Tuning a minibinder against the Bacillaceae group-specific protein

The target is the group-specific protein from Bacillaceae: MTENRKVELIKKISEDIIRLSVKDKPGRAMSEHEKSIELLARAMCDFSVMYLSPQTDHDEILKGTLSKVKIAFNTIEQSKKHSIVIKRV

The starting minibinder is: SEVEEEAEEVNKMTDEELKKIVKDALKENGLDNISDEIIDDIVASLRAHFKYPTEATAKRGLKEELELIALYLKNVYG

This is the structural model for those sequences.
Amino acid sequence: MTENRKVELIKKISEDIIRLSVKDKPGRAMSEHEKSIELLARAMCDFSVMYLSPQTDHDEILKGTLSKVKIAFNTIEQSKKHSIVIKRV
Amino acid sequence: SEVEEEAEEVNKMTDEELKKIVKDALKENGLDNISDEIIDDIVASLRAHFKYPTEATAKRGLKEELELIALYLKNVYG
């Protein structure tokens, strides 16, 4: 299996993770972990695209990628400071 | 499509215009103490969404993306 084929699979799996993370959303409280999973999976898709298309503006894509990872980190970090199940805070 | 037309509008916005939209949406969800650093990160995330969309979320418009971000931040910062 080539490197490009492996990265294509990583992208496809990451897309599927996103779809699973947002599936039964309406009317249900979402955890910080569910949002963080979506954001990190979207960041994985960004890296996959940059690997597969090295001519794209990597710096511009990375700015968005960094922001997603920072939001995911802040969400997880803040939930640990409360040490309470998300629905109580 | 409607999302493609909205992407063109967002791409034309200045950072200040988009930041105001973000701040207003967060305020409507009771989030008026979010740091400027986080606001800037949200703006960058929104621009990336409309310029380099991930297929699974590509049909989300500006309002839907902001509502999802605000919902998750409300559980943490609200």

All structures and effects on binding here are a model's predictions, plausible but unmeasured.

Round 1. I42M/E55Q alters the binder's I42, which grazes target I71 from helix 3, and its loop residue E55, whose backbone hydrogen-bonds to target E15 despite their like charges. The pair is predicted to be harmful. No reliable pose emerges, and neither change can be blamed separately. The starting design remains the parent.

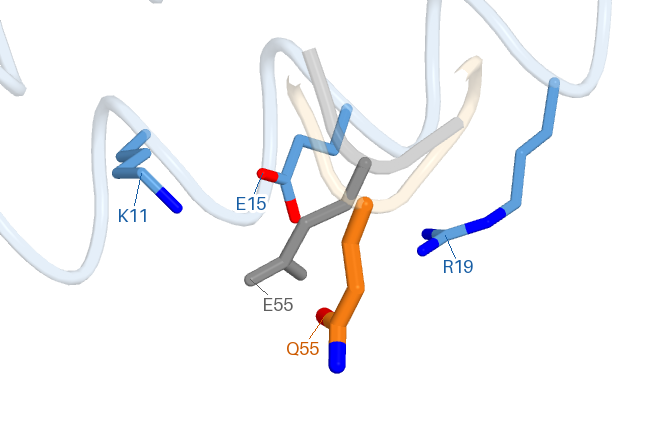
E55Q near target K11, E15 and R19, with the old side chain gray, the new one orange and target residues blue. These views use one predicted model apiece and draw its polar contacts as dashes; the text follows the consensus of the predictions, so the two can differ.

Round 2. A56N replaces a binder loop alanine that rests against target I18 and R19 and hydrogen-bonds to E15 through its backbone. The prediction is that this is harmful, and the binder's placement becomes uncertain. A larger, polar side chain may fit poorly against I18.

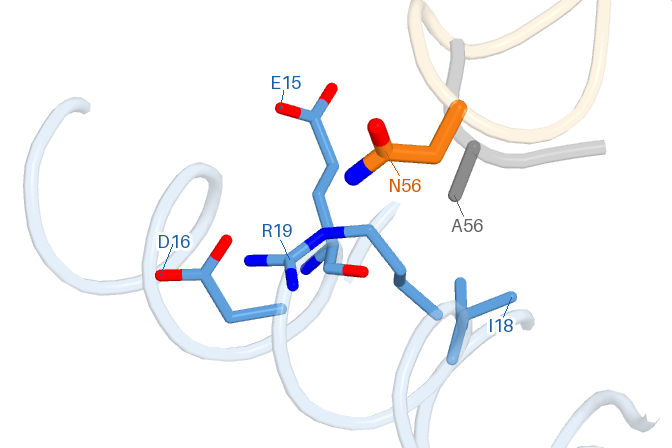
A56N near target E15, D16, I18 and R19.

Round 3. In R60Y/N75S, the binder's loop residue R60 starts out salt-bridged to target E38 and close to R42, while N75 on helix 4 brushes target M30 and E32. Together the changes are predicted to be harmful, with no trustworthy pose. Tyrosine cannot keep the salt bridge, but either change could be responsible.

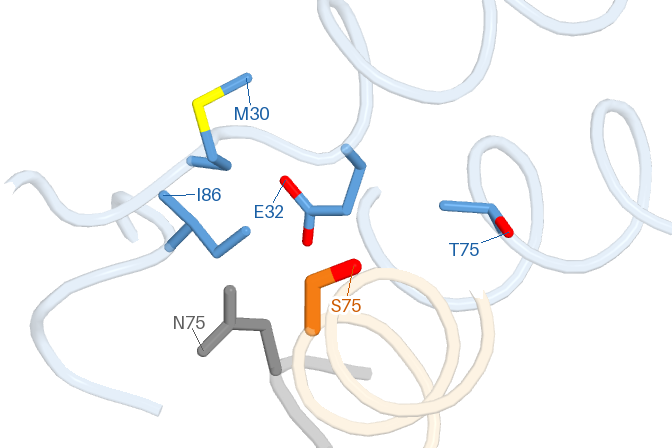
N75S laid onto the parent's pose, with target M30, E32, T75 and I86.

Round 4. E55Y puts an aromatic ring at the binder position whose backbone bonds to target E15. It is predicted to be harmful, and the model cannot settle on a complex. Removing the like charge is apparently not enough, and the loop may tolerate the ring poorly.

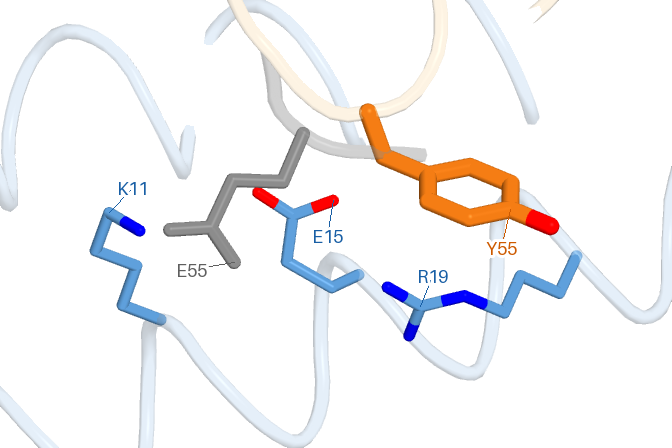
E55Y laid onto the parent's pose, with target K11, E15 and R19.

Round 5. Y72F removes the hydroxyl from a helix 4 tyrosine that lies against target K35. This is predicted to be harmful, leaving the docking uncertain. The hydroxyl may suit these partly polar surroundings, though the parent's contacts do not explain the result.

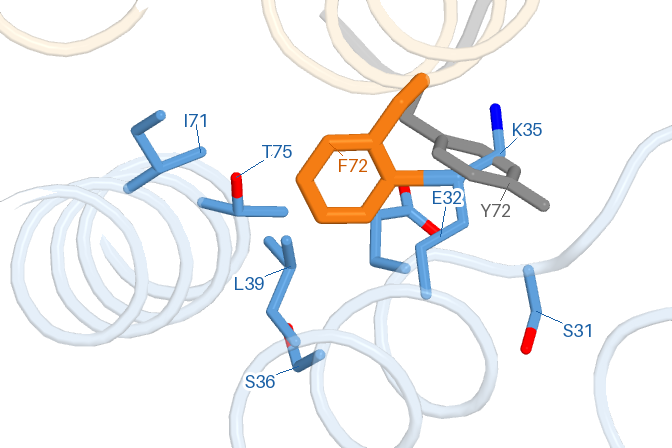
Y72F among target S31, E32, K35, S36, L39, I71 and T75.

Round 6. S45D changes a helix 3 serine that only skims target S67, K68 and I71. It is predicted to be very helpful and becomes the parent. D45 forms a salt bridge with target R42 and a backbone hydrogen bond with S67, which binder D41 gives up. Binder E65 switches from target R42 to K35, nearing E38, and binder R60 no longer crowds R42. The likely gain is a well-placed acid for R42 and a better arrangement of charges around it.

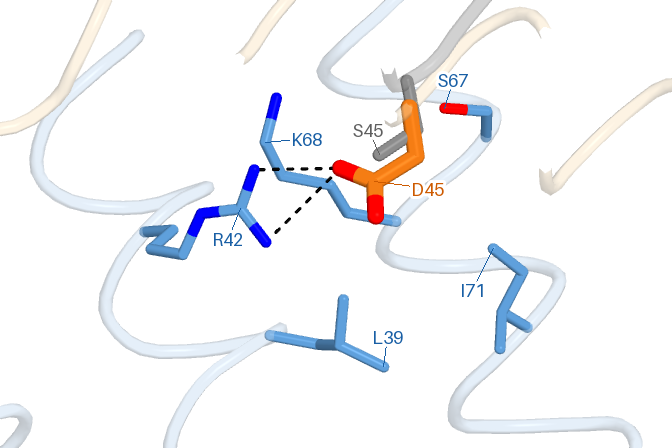
S45D with target L39, R42, S67, K68 and I71.

Round 7. T57I swaps a binder loop threonine in light contact with target I18, E38 and R42. The model predicts this to be very harmful and finds no dependable pose. A bigger, wholly nonpolar side chain probably sits badly beside two charged residues.

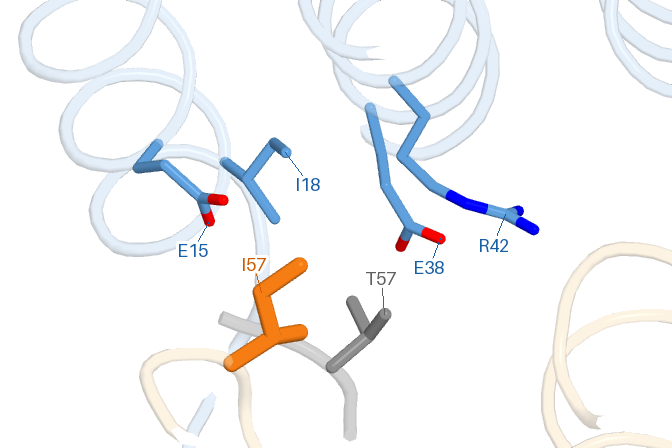
T57I laid onto the parent's pose, with target E15, I18, E38 and R42.

Round 8. I42N makes the binder position that grazes target I71 polar. Predicted to be harmless but no improvement, it is not kept. N42 grazes I71 just as lightly. Elsewhere, binder E55 gains a salt bridge to target R19 while binder E65 loses its bridge to K35. Position 42 seems to contribute little directly.

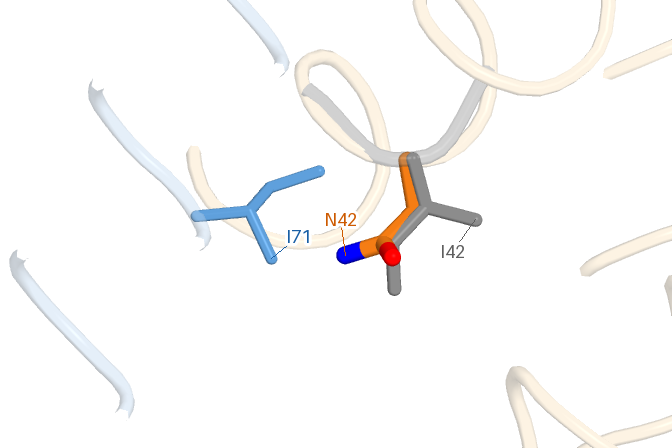
I42N beside target I71.

Round 9. N75S shortens a binder asparagine that, in the current parent, hydrogen-bonds to the backbone of target M30. The change is predicted to be very harmful, with no convincing complex. Serine may be too short to reach that backbone.

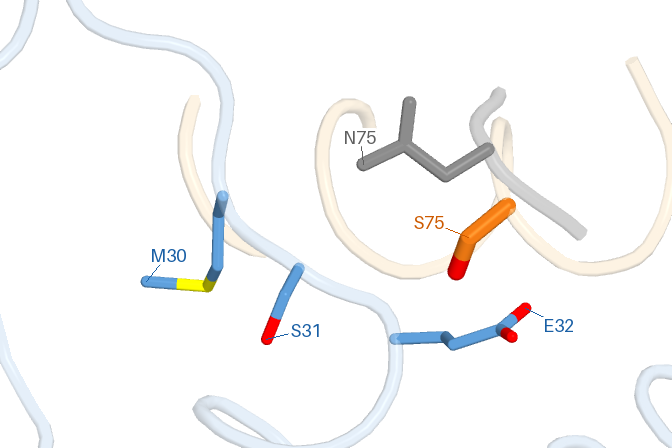
N75S laid onto the parent's pose, with target M30, S31 and E32.

Round 10. K51R/N75S alters the same asparagine along with binder K51, which packs and forms a salt bridge with target E60 from helix 3. This combination is predicted to be very harmful, and the pose is unreliable. N75S does as much alone, so we learn little about arginine at 51.

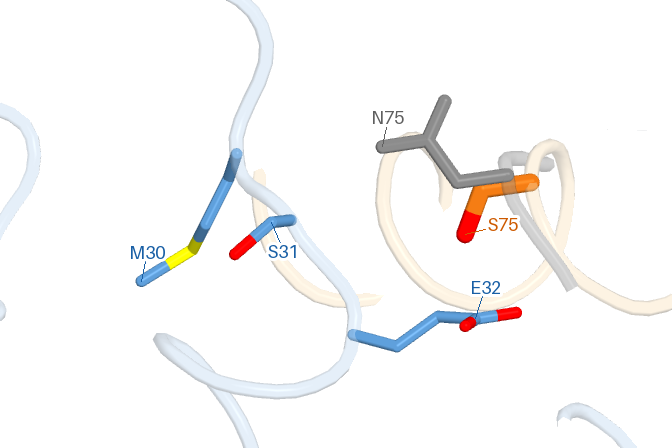
N75S near target M30, S31 and E32.

Round 11. E55R reverses the charge of the binder residue that sits by target E15 and bonds to it through the backbone. The predicted effect is very harmful, and no clear binding mode remains. Opposite charges alone evidently do not secure this loop. Arginine's broad guanidinium group might fit poorly, or be repelled by target R19.

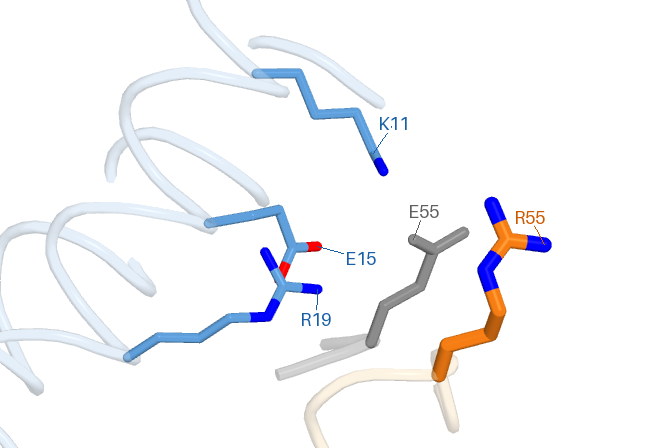
E55R laid onto the parent's pose, with target K11, E15 and R19.

Round 12. I42N/L68Y changes the binder's I42, at the edge of target I71, and L68, which leans on target M30 from helix 4. The pair is predicted to be harmless, with no net gain, so the parent stays. Y68 reaches target P26, G27 and M30 and hydrogen-bonds to the G27 backbone, while N42 still only grazes I71. Since I42N alone is also neutral, the tyrosine's extra contacts seem to buy little.

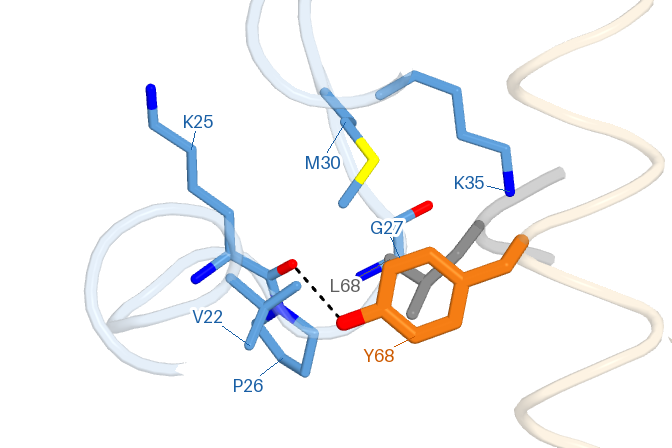
L68Y with target V22, K25, P26, G27, M30 and K35.

Round 13. A48S adds a hydroxyl to a helix 3 alanine that lightly touches target G64 and K68. This is predicted to be helpful and is carried forward. S48 hydrogen-bonds to target K68, probably giving the lysine a polar partner with little added bulk. Binder D45, T54 and E55 also gain packing, but they do so in round 12 without benefit, which points to the new hydrogen bond.

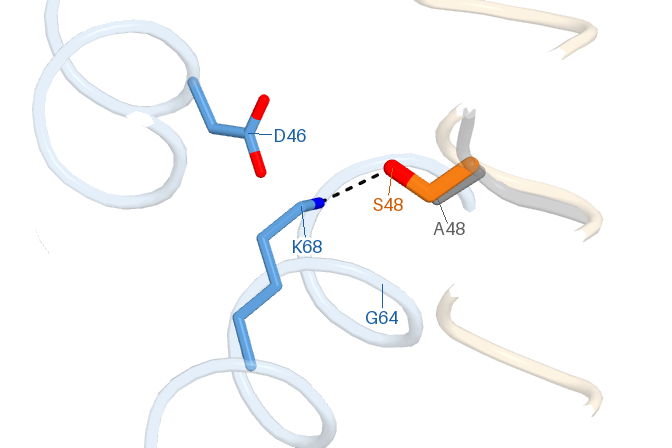
A48S with target D46, G64 and K68.

Round 14. T54N replaces a binder loop threonine nestled against target I18, R42 and C45. It is predicted to be harmful. N54 makes only glancing contact with target E15, I18 and C45, and binder residues 55 and 56 both lose their backbone hydrogen bonds to E15. Threonine's compact, branched shape probably helps seat the whole loop.

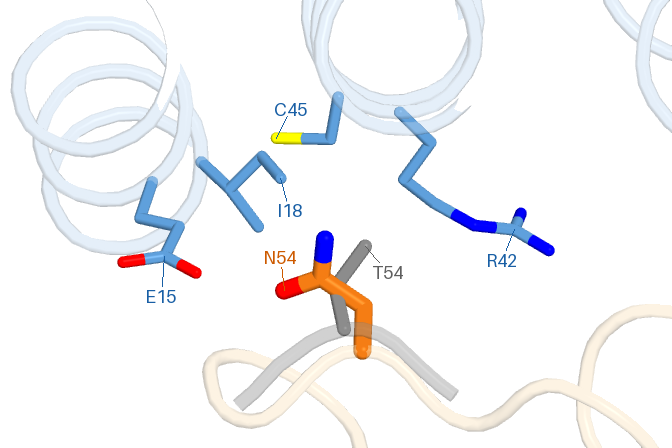
T54N with target E15, I18, R42 and C45.

Round 15. E55K/V76A changes two distant binder sites. E55 packs against target E15, bonds to it through the backbone and forms a salt bridge with R19, while V76 on helix 4 rests on target Q78. The pair is predicted to be helpful and becomes the parent. K55 keeps the backbone bond and removes the like-charge pairing with E15, but loses the R19 bridge. A76 packs against target T75, Q78 and S79, perhaps because a smaller side chain lets the helix settle closer. Binder E37 also regains a salt bridge with target K70. Neither change is tested alone, and given E55R, positive charge is not a sufficient explanation.

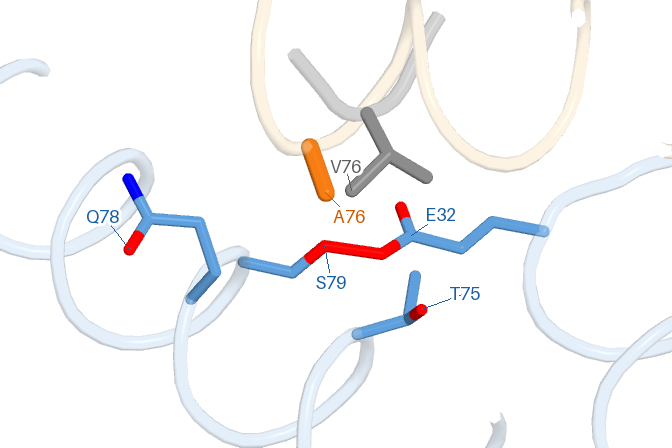
V76A with target E32, T75, Q78 and S79.

Round 16. L73M replaces a helix 4 leucine that just reaches target T75. The change is predicted to be harmless, with no advantage, and is not kept. M73 makes no consistent contact with the target, suggesting a peripheral position.

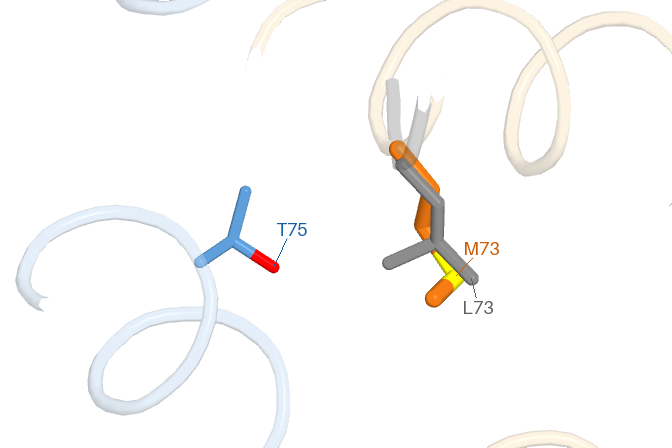
L73M near target T75.

The best design is S45D/A48S/E55K/V76A, which is predicted to be a large improvement on the start and has a confidently modelled interface: SEVEEEAEEVNKMTDEELKKIVKDALKENGLDNISDEIIDDIVADLRSHFKYPTKATAKRGLKEELELIALYLKNAYG

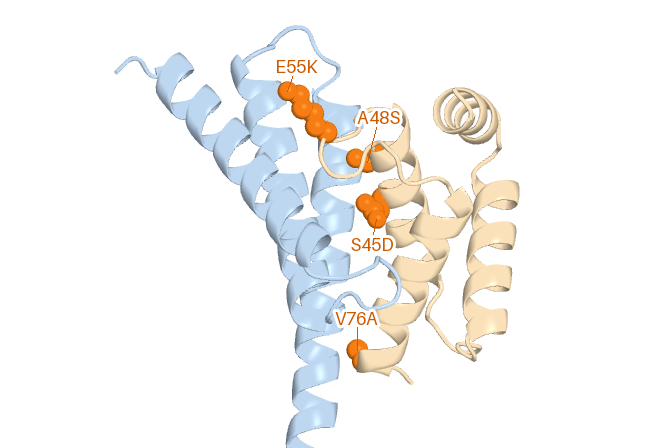
The final complex, with the target pale blue, the binder pale orange and the side chains that differ from the start as orange spheres.

So what does this target want? On binder helix 3, the predictions favor acidic and small polar side chains facing the target's basic residues: aspartate at 45 for R42, serine at 48 for K68, and E37 and D41 for K70. Binder K51 and Y52 engage target E60, and binder R60 and E65 pair with target E38 and K35, although none of these four is tested alone.

In the binder's loop, the predictions favor compact residues: T54 and A56 against target I18, T57 against E38, and a backbone placed to bond with E15. Asparagine at 54 or 56, isoleucine at 57, and tyrosine or arginine at 55 are best avoided.

On binder helix 4, they favor tyrosine over phenylalanine at 72, where the final design hydrogen-bonds to target S36. They also favor asparagine over serine at 75, though its bond to target M30 is not evident in the final model. Lysine at 55 and alanine at 76 are supported only as a pair, and positions 42, 68 and 73 offer no predicted gain from the changes tried.